Scientist: A tyrosine in a loop, a few residues before a helix, stands out at this site, because an aromatic ring gives a binder something broad to rest against. The target is a bacterial DUF5615 family PIN-like protein, and the binder is a nanobody of 120 residues. Here are the two chains.

Target sequence: MGEPIRFYFDHHVPAAVADGLRRRGIDVLTSTEAGRSRARDLDLVRLSRDEGRVIVTFDEDFLVLAGEVEDHAGIVYCPATKYGIGQLIHALFLVHGVLDVVDMRNHVEFL

Starting binder sequence: QVQLQESGGGLVQAGGSLRLSCAASGSISGFFLTGWYRQAPGKEREFVAGIYIGGSILYADSVKGRFTISRDNDTVYLQMNSLKPEDTAVYYCAAIRFPDDDSDEPYEYWGQGTQVTVSS

Predicted starting complex, target first:
């Protein structure tokens, strides 16, 4: 098992999901906490790459950006409203448990 | 209440193949996750492969490219190719359902397990 995933939540992802993962020992940074609520999507992809964090987002624009950049640390995409808060926590906990940093490099995981 | 029954386990030579089946006693189409876990002697149970309610599939890194999960109605399959001795374990079918959108405590349904033994 390689290096564990650390998440970066785009500002649309509910804070309750971050709290649920943190209670389970998972490292999560939100764009609000990082002072990046108004950052452009491309800047977030580059910053998360540089910090080694996997982006969690409801915004399909990140899928387009993943195909345009030469390198990113990974993206977990979920359509908005597909999952409730508990389901999303469980899905991200499972991703964290079965995939690592290397698995996520330049990868998009669909929920 | 849903009951899960695994079949298809057995003894196989390294490099061989097995196909596991899991029959559900009721509908699992609305379940958040259906799939397979395994437990080797002296180890903790680990995730192998699963299908999310929306059809997306997740594999553990150790089985990617060798195992294929699929579902037909209320039966879940695991095709296991290029088997290795380290795949030796009891394989459990699992189905996970959330009672409502706000709960973070799922209901988990587990089969009794089927033994897979891969000899060198």
């Amino acid at each position: 098992m390689g290096e564990p995933i650390r998440f970066y939540f785009d500002h649309h992802v509910p804070a309750a999901v971050a709290d649920g993962l943190r209670r389970r020992g998972i490292d999560v940074l939100t764009s609000t906490e990082a002072g990046r609520s108004r950052a452009r999507d491309l800047d977030l992809v580059r910053l998360s790459r540089d910090e080694g964090r996997v982006i969690v987002t409801f915004d399909e624009d990140f899928l387009v950006l993943a195909g345009e950049v030469e390198d990113h640390a990974g993206i977990v995409y979920c359509p908005a409203t597909k999952y409730g808060i508990g389901q999303l926590i469980h899905a991200l906990f499972l991703v964290h448990g079965v995939l690592d940093v290397v698995d996520m490099r330049n990868h998009v995981e669909f929920l | 209440q849903v009951q899960l029954q695994e079949s298809g386990g057995g003894l196989v030579q390294a490099g061989g193949s097995l196909r596991l089946s899991c029959a559900a006693s009721g509908s699992i189409s609305g379940f958040f996750l259906t799939g397979w876990y395994r437990q080797a002697p002296g180890k903790e149970r680990e995730f192998v492969a699963g299908i999310y309610i929306g059809g997306s599939i997740l594999y553990a890194d150790s089985v990617k490219g060798r195992f294929t999960i699929s579902r037909d109605n209320d039966t879940v399959y695991l095709q296991m190719n290029s088997l290795k001795p380290e795949d030796t374990a009891v394989y459990y079918c699992a189905a996970i359902r959330f009672p409502d959108d706000d709960s973070d405590e799922p209901y988990e349904y587990w089969g009794q397990g089927t033994q897979v033994t891969v000899s060198s």

Colleague: That tyrosine is the target's Tyr83. In the starting model, the binder's Phe32 and Ile53 pack against it. Nearby, Phe98 covers the target's Gln87 and His90, Asp104 pairs with Arg24, and Leu33, Phe47, Tyr52 and Leu58 gather around Leu94. Each effect we discuss rests on an interface score from a structure prediction model, so structures and outcomes alike are computed, not measured.

Scientist: The first design is Ser103Thr, in CDR3. The serine only grazes the target's Gly86 and Gln87. What does the added bulk do?

Colleague: It is predicted to be neutral, so the starting binder stays the baseline. Thr103 still grazes Gly86. The change is small and sits where there is little contact, which probably explains the flat result.

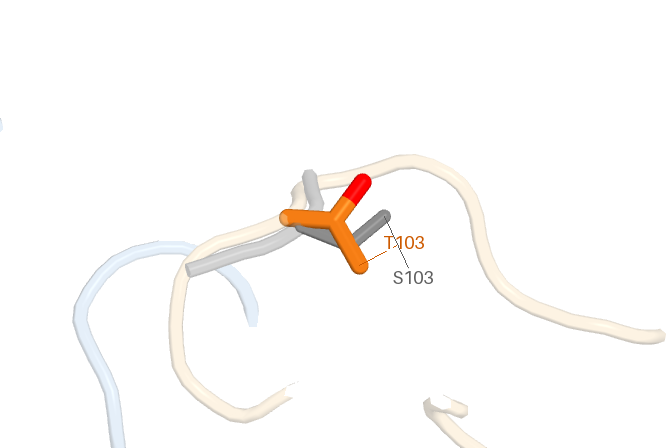
Close-up of Ser103Thr, with the old side chain in gray and the new one in orange; no target residue is close enough to be drawn in blue. In every panel, a dashed line is a polar contact in that particular model; a bond that most other predictions lack is treated as absent in the text.

Scientist: Next comes Ser56Gly + Phe98His. Ser56, in CDR2, lightly meets the target's Phe110 and Leu111, while Phe98, in CDR3, packs against Gly86, Gln87 and His90. How does the pair fare?

Colleague: It is predicted to be strongly deleterious, and the baseline stands. The model no longer places this binder reliably, so there are no new contacts to interpret. Nor can we tell which mutation is responsible.

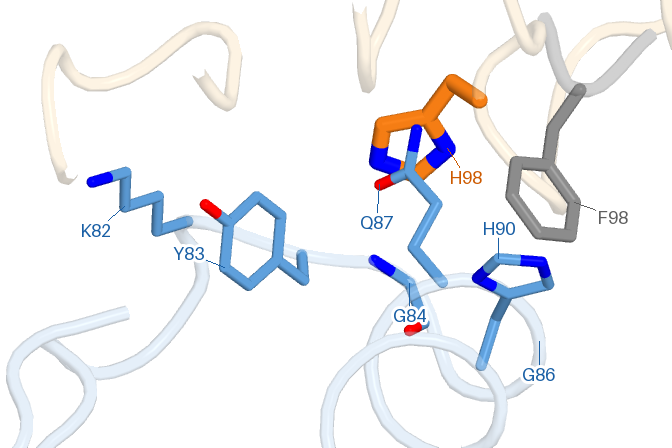
Close-up of Phe98His, laid onto the earlier design's pose, with the target's Tyr83, Gln87 and His90 among the residues drawn.

Scientist: What about Ile53Leu + Pro106His? Ile53, in CDR2, packs against the target's Tyr83, and Pro106, in CDR3, lightly touches His90.

Colleague: By the score, this design is level with the baseline, which is kept. Leu53 still packs against Tyr83 and adds a hydrogen bond to it from its own backbone; His106 touches His90 as lightly as proline does. Leucine and isoleucine are alike in size and greasiness, which may be why little changes.

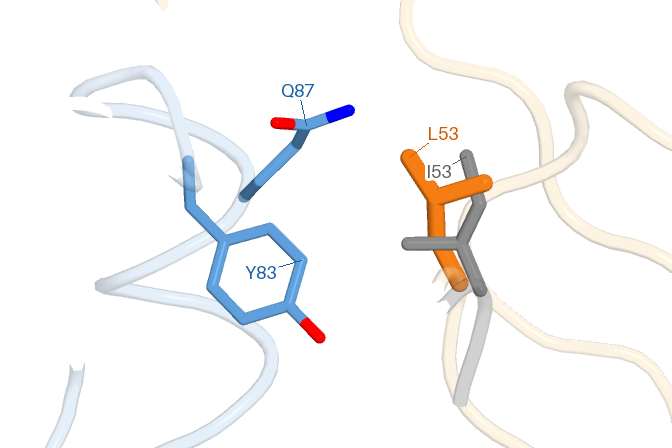
Close-up of Ile53Leu, with the target's Tyr83 and Gln87 drawn.

Scientist: Ser56Gly returns, now as Ser56Gly + Asp104Glu. Asp104, in CDR3, forms a salt bridge with the target's Arg24, and Ser56 has only its faint contacts with Phe110 and Leu111. Does a longer acid matter?

Colleague: This design is far superior by the score and becomes the new baseline. Glu104 bridges both Arg23 and Arg24, packs against Ile89, and makes a backbone hydrogen bond to His90. Gly56 keeps the faint contacts, and the binder's Gly54 gains a backbone hydrogen bond to Tyr83. The extra length probably helps one negative charge serve two positive ones, though glycine's share is not isolated.

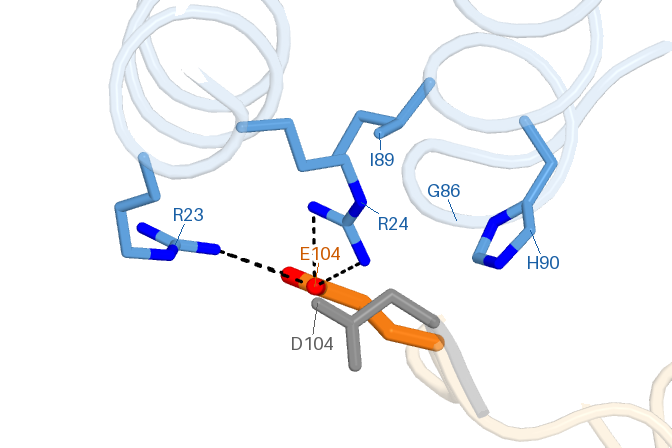
Close-up of Asp104Glu, with the target's Arg23, Arg24, Gly86, Ile89 and His90 drawn.

Scientist: Now Gly54Ile + Glu104Asp. Gly54, in CDR2, holds that backbone hydrogen bond to Tyr83, and Glu104 has the two arginines, Ile89 and His90. Can a greasy side chain at 54 make up for a shorter acid?

Colleague: The pair is predicted to be deleterious, so neither mutation is carried forward. Ile54 does gain packing against the target's Pro79, Lys82, Tyr83 and Leu111. But Asp104 bridges Arg24 alone, and the binder's Leu33 and Tyr52 lose their packing against Leu94. The shorter acid's loss of Arg23 is a likely contributor, but the two changes remain tangled.

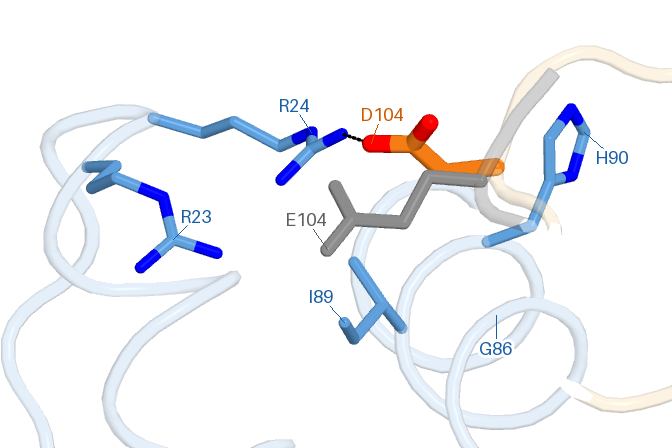
Close-up of Glu104Asp, with the target's Arg23, Arg24, Gly86, Ile89 and His90 drawn.

Scientist: The next design is Tyr52Thr + Asp101Tyr. Tyr52, in CDR2, packs against the target's Ala91, Leu94 and Leu111. Asp101, in CDR3, rests on Gly84 and shares a backbone-to-backbone hydrogen bond with Ile85.

Colleague: It is far inferior to the baseline by the score, and is dropped. Thr52 merely brushes Tyr83. Tyr101 still rests on Gly84 but loses the bond with Ile85, and Gly54 loses its bond to Tyr83. Threonine is probably too small to cover what tyrosine covers, though position 101 may share the blame.

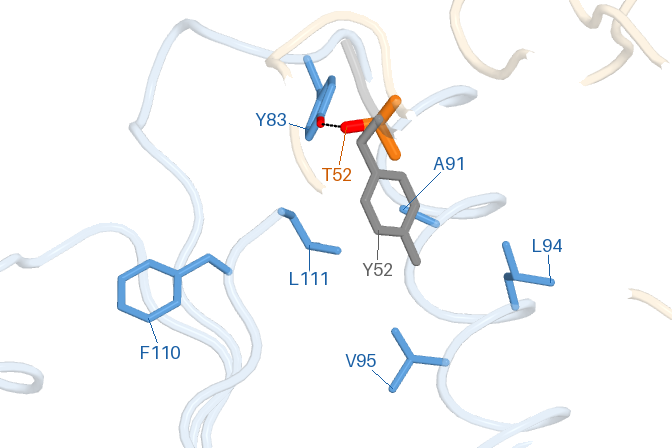
Close-up of Tyr52Thr, with the target's Tyr83, Ala91, Leu94 and Leu111 among the residues drawn.

Scientist: Tyr52Met tests that position alone. Tyrosine's contacts are the same three: Ala91, Leu94 and Leu111. Is a long, greasy side chain enough?

Colleague: The mutation is predicted to be deleterious, and the baseline keeps its tyrosine. Met52 makes only light contact with Tyr83 and Ala91, and Asp101 no longer packs against Gly84. With nothing else changed, this loss belongs to position 52. Methionine is greasy but has no aromatic ring, and that seems to matter here.

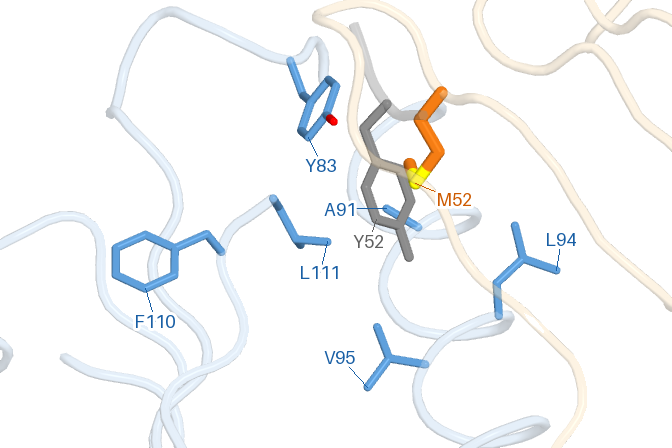
Close-up of Tyr52Met, with the target's Tyr83, Ala91, Leu94 and Leu111 among the residues drawn.

Scientist: Tyr52Ile + Phe98Thr replaces two aromatic residues. Tyr52 has the contacts just described, and Phe98 packs against Gly86, Gln87 and His90.

Colleague: Together they are predicted to be strongly deleterious, so both are discarded. Ile52 packs against Tyr83 and Leu94, but Thr98 reaches only His90. Ile53 gains a backbone hydrogen bond to Tyr83 as Gly54 loses its own, and Asp101 gives up both Gly84 and Ile85. Two smaller, non-aromatic side chains likely leave the surface less well covered; how much each costs is unknown.

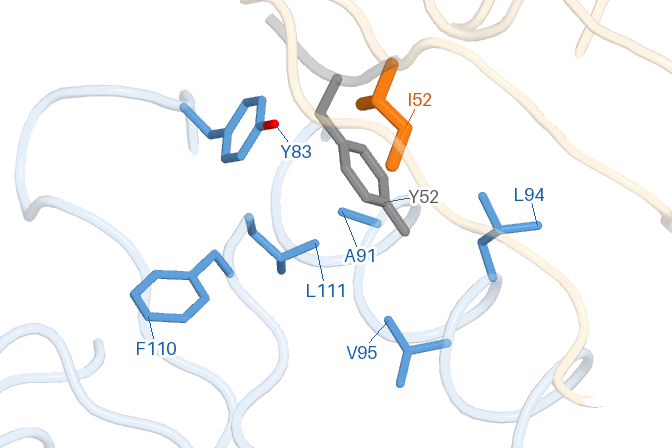
Close-up of Tyr52Ile, with the target's Tyr83, Ala91, Leu94 and Leu111 among the residues drawn.

Scientist: Then Gly55Ala + Phe98Asp. Gly55, in CDR2, just reaches the target's Leu111; Phe98 is in its usual place over Gly86, Gln87 and His90.

Colleague: By the score this one is far inferior, and the baseline is unchanged. The model gives no trustworthy placement, so the new contacts are unknown. Aspartate swaps an aromatic ring for a small charged group, a plausible cause, but the alanine is not tested separately.

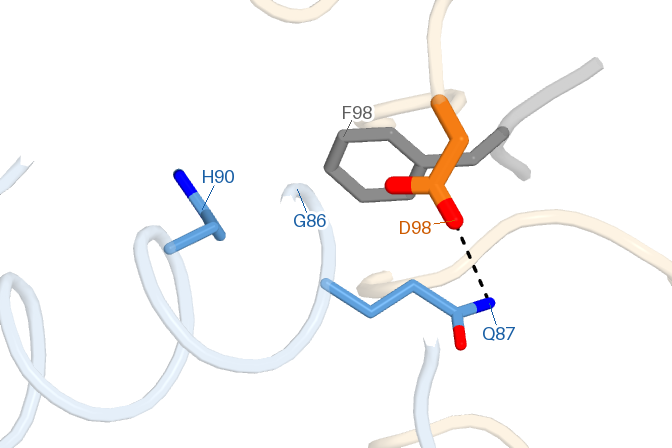
Close-up of Phe98Asp, with the target's Gly86, Gln87 and His90 drawn.

Scientist: Gly55Leu + Ile57Thr stays within CDR2. Gly55 has its slight contact with Leu111, and Ile57 lightly touches the target's Glu109 and Phe110.

Colleague: This design is predicted to be strongly deleterious and goes no further. Leu55 finds no lasting contact, Thr57 keeps only a light one with Glu109, and Gly54 loses its backbone bond to Tyr83. A bulky side chain in place of glycine may disturb the loop, but the pair cannot be separated.

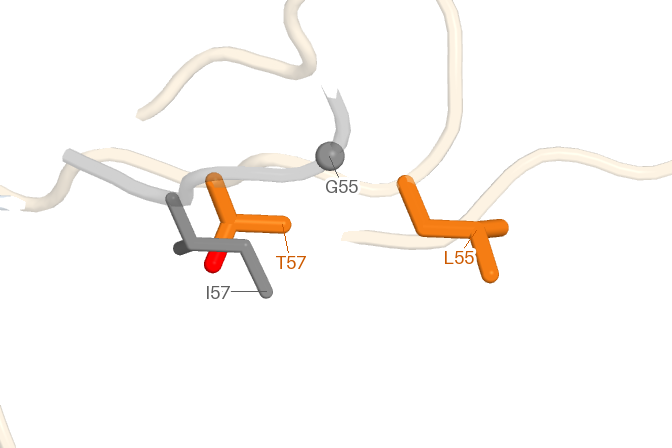
Close-up of Gly55Leu and Ile57Thr, with no target residue close enough to be drawn.

Scientist: What of Leu33Met + Phe98Ile? Leu33, in CDR1, packs against the target's Leu94, and Phe98 has its three contacts. Both replacements are greasy.

Colleague: Even so, the pair is far inferior by the score, and the baseline holds. Met33 only skims Leu94. Ile98 keeps all three of phenylalanine's contacts and adds a backbone hydrogen bond to Gln87, while Asp101 loses its contacts with Gly84 and Ile85. Those losses may contribute, but the contacts do not fully explain so large a drop.

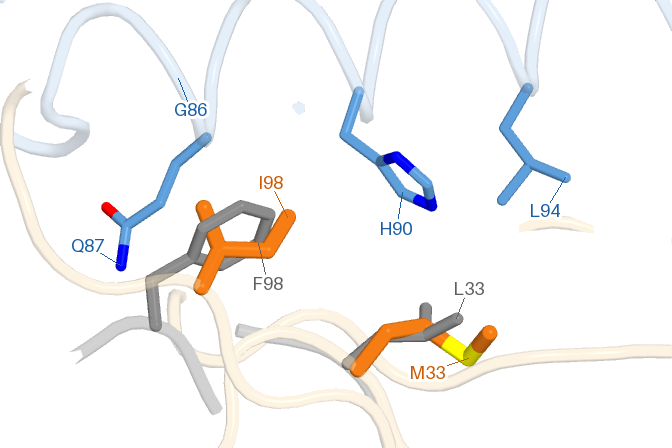
Close-up of Leu33Met and Phe98Ile, with the target's Gly86, Gln87, His90 and Leu94 drawn.

Scientist: Pro106His now appears by itself. Proline lightly touches His90, as before.

Colleague: On this background it is predicted to be beneficial, and it joins the baseline. His106 touches His90 no more than proline does. The visible gains lie elsewhere: Tyr52 also packs against Tyr83, and Asp101 packs against Gln87 and forms a backbone-to-backbone hydrogen bond with it. The benefit may therefore be indirect; the direct contact does not account for it.

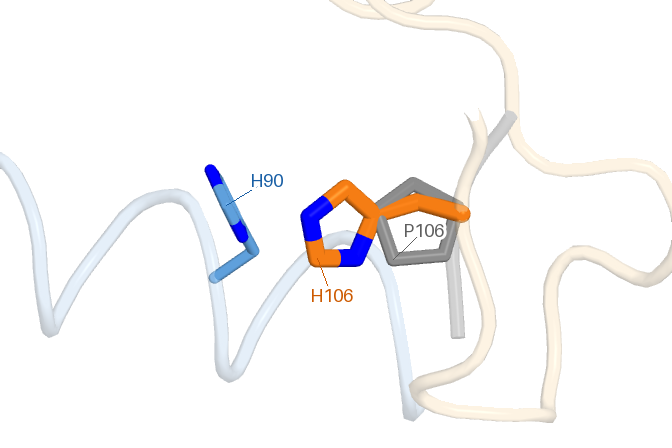
Close-up of Pro106His, with the target's His90 drawn.

Scientist: Ile53Leu comes back as Ile53Leu + Ser103Asp. Ile53 packs against Tyr83, and the binder's Ser103 grazes Gly86.

Colleague: This time the design is predicted to be deleterious, so isoleucine and serine stay. Leu53 only grazes Tyr83, and Asp103 of the binder only grazes Gly86. Tyr52 loses its packing against Tyr83, and the binder's Asp102 loses a backbone-to-backbone hydrogen bond with Gly86. Weaker contact around Tyr83 and Gly86 fits the result, but neither mutation can be singled out.

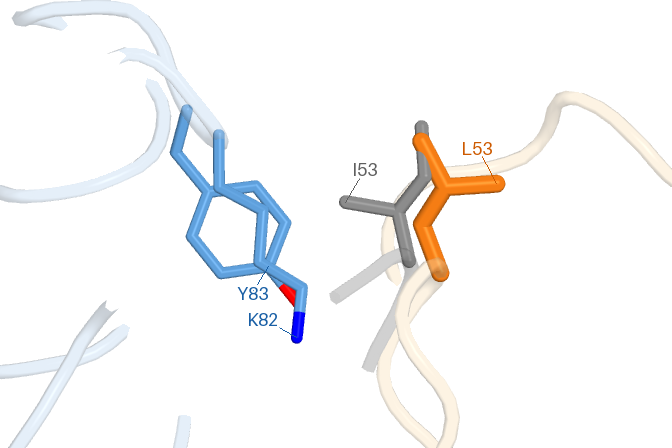
Close-up of Ile53Leu, with the target's Lys82 and Tyr83 drawn.

Scientist: Phe98His + Asp101Lys is next. Phe98 packs against Gly86, Gln87 and His90. Asp101 packs against Gly84 and Gln87, with backbone-to-backbone hydrogen bonds to Gly86 and Gln87.

Colleague: The pair is superior by the score and sets a new baseline. His98 packs against Gln87 and His90 and adds a hydrogen bond to His90. Lys101 keeps all of aspartate's contacts, and the binder's Ile96 now packs against His90. Histidine probably suits the spot by being both aromatic and polar, though lysine may contribute. Phe98His fares badly on the starting binder, so background matters.

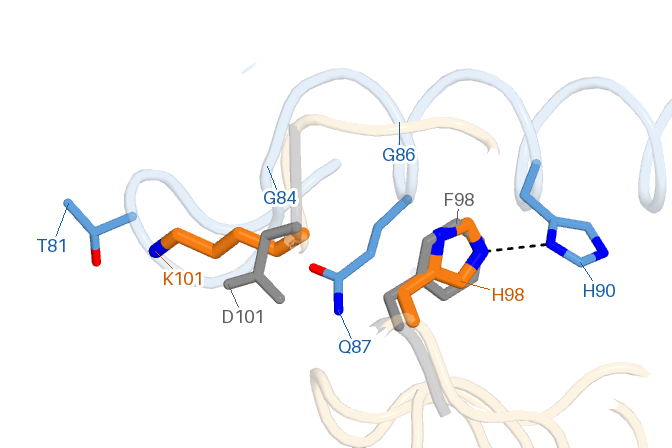
Close-up of Phe98His and Asp101Lys, with the target's Thr81, Gly84, Gly86, Gln87 and His90 drawn.

Scientist: Now Phe32Tyr + Ile96Arg. Phe32, in CDR1, packs against Tyr83, Gln87, His90 and Ala91, and Ile96, in CDR3, against His90.

Colleague: It is predicted to be strongly deleterious, and the baseline remains. No dependable pose emerges. Arginine brings length and charge where a compact greasy side chain sits, which may be the larger disturbance, but the tyrosine cannot be cleared.

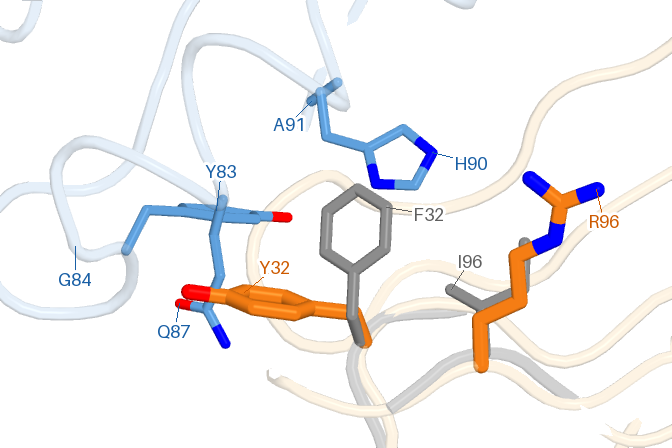
Close-up of Phe32Tyr and Ile96Arg, laid onto the earlier design's pose, with the target's Tyr83, Gln87, His90 and Ala91 among the residues drawn.

Scientist: And Gly54Ser + Leu58Asp? Gly54 makes its backbone hydrogen bond to Tyr83, and Leu58, in CDR2, packs against the target's Leu94, Val98 and Leu99.

Colleague: By the score, it falls far below the baseline and is set aside, again without a reliable pose. A negative charge among greasy target residues is a likely problem, although the serine's effect is not isolated.

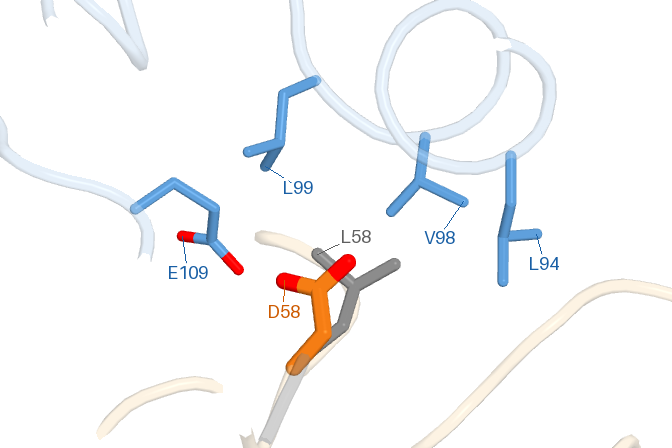
Close-up of Leu58Asp, laid onto the earlier design's pose, with the target's Leu94, Val98, Leu99 and Glu109 drawn.

Scientist: Gly56Ile + Glu104Asp shortens the acid again. Gly56 lightly touches Phe110 and Leu111, and Glu104 bridges Arg23 and Arg24 while packing against Ile89.

Colleague: The prediction is strongly deleterious, and both original residues stay. The binder is not placed with confidence. A shorter acid may serve the two arginines less well, but the bulky isoleucine could matter as much.

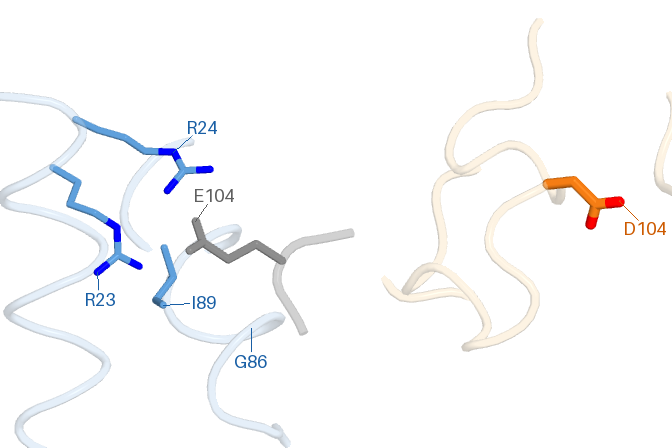
Close-up of Glu104Asp, laid onto the earlier design's pose, with the target's Arg23, Arg24, Gly86 and Ile89 drawn.

Scientist: Consider Ile96Tyr + Ser103Ile. Ile96 packs against His90, and Ser103 lightly touches Gly86 and Gln87.

Colleague: This design is far inferior by the score, so the baseline persists. Its pose is too uncertain to show new contacts. Both replacements are larger than the originals, and crowding is possible, but the evidence goes no further.

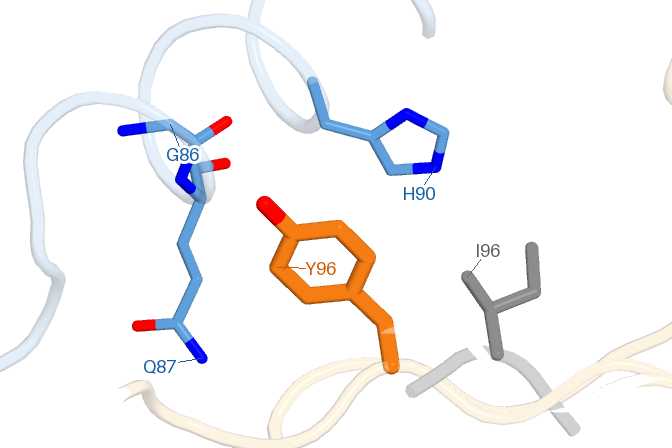
Close-up of Ile96Tyr, with the target's Gly86, Gln87 and His90 drawn.

Scientist: Lastly, Gly54Met + Ile96Thr. Gly54 has its backbone bond to Tyr83, and Ile96 its packing against His90.

Colleague: It is predicted to be strongly deleterious and is not adopted. Once more the pose is unreliable. Threonine is less greasy than isoleucine, and methionine is much bulkier than glycine; either could hurt.

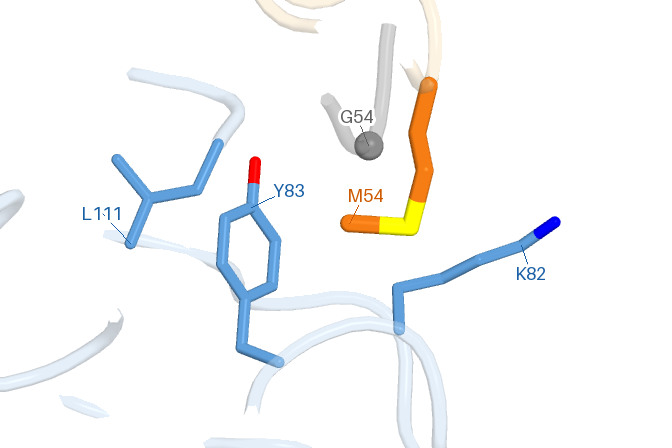
Close-up of Gly54Met, laid onto the earlier design's pose, with the target's Lys82, Tyr83 and Leu111 drawn.

Scientist: So which design finishes best?

Colleague: The one carrying Ser56Gly, Phe98His, Asp101Lys, Asp104Glu and Pro106His. It is far superior to the starting binder by the score, and its predicted interface is confident.

Best binder sequence: QVQLQESGGGLVQAGGSLRLSCAASGSISGFFLTGWYRQAPGKEREFVAGIYIGGGILYADSVKGRFTISRDNDTVYLQMNSLKPEDTAVYYCAAIRHPDKDSEEHYEYWGQGTQVTVSS

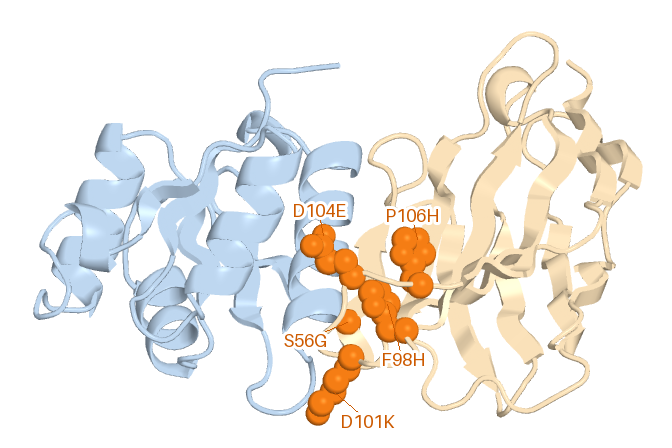
The whole final complex, with the target in pale blue, the binder in pale orange, and the side chains that differ from the start as orange spheres.

Scientist: What, then, does this target want from a binder?

Colleague: The predictions favor a greasy face, an aromatic and polar centre, and a well-placed acid. For the target's Leu94, Val98 and Leu99, keep Leu33, Phe47 and Leu58; Phe47 is never varied, and changes at the other two occur only in pairs. Tyr52 has the clearest support: methionine alone is inferior there, and threonine and isoleucine appear in strongly inferior pairs.

Around Tyr83 and His90, the model favors Phe32, Ile53 and a compact, greasy Ile96. At 98, histidine belongs to the best design, but only on the later background; threonine, aspartate and isoleucine all appear in losing pairs. His106 is beneficial alone, for reasons the contacts leave open.

Scientist: And the charges and glycines?

Colleague: Glu104 suits Arg23 and Arg24, and both returns to aspartate occur in inferior pairs. Lys101 is compatible with the best interface, but its own effect is unknown. I'd avoid bulk at Gly54, Gly55 and Gly56, and charge at Leu58, while remembering that those warnings also come from paired mutations. Ser103 has little contact: threonine is neutral there, and aspartate and isoleucine bring no demonstrated gain. Whether any of these designs really binds is unknown.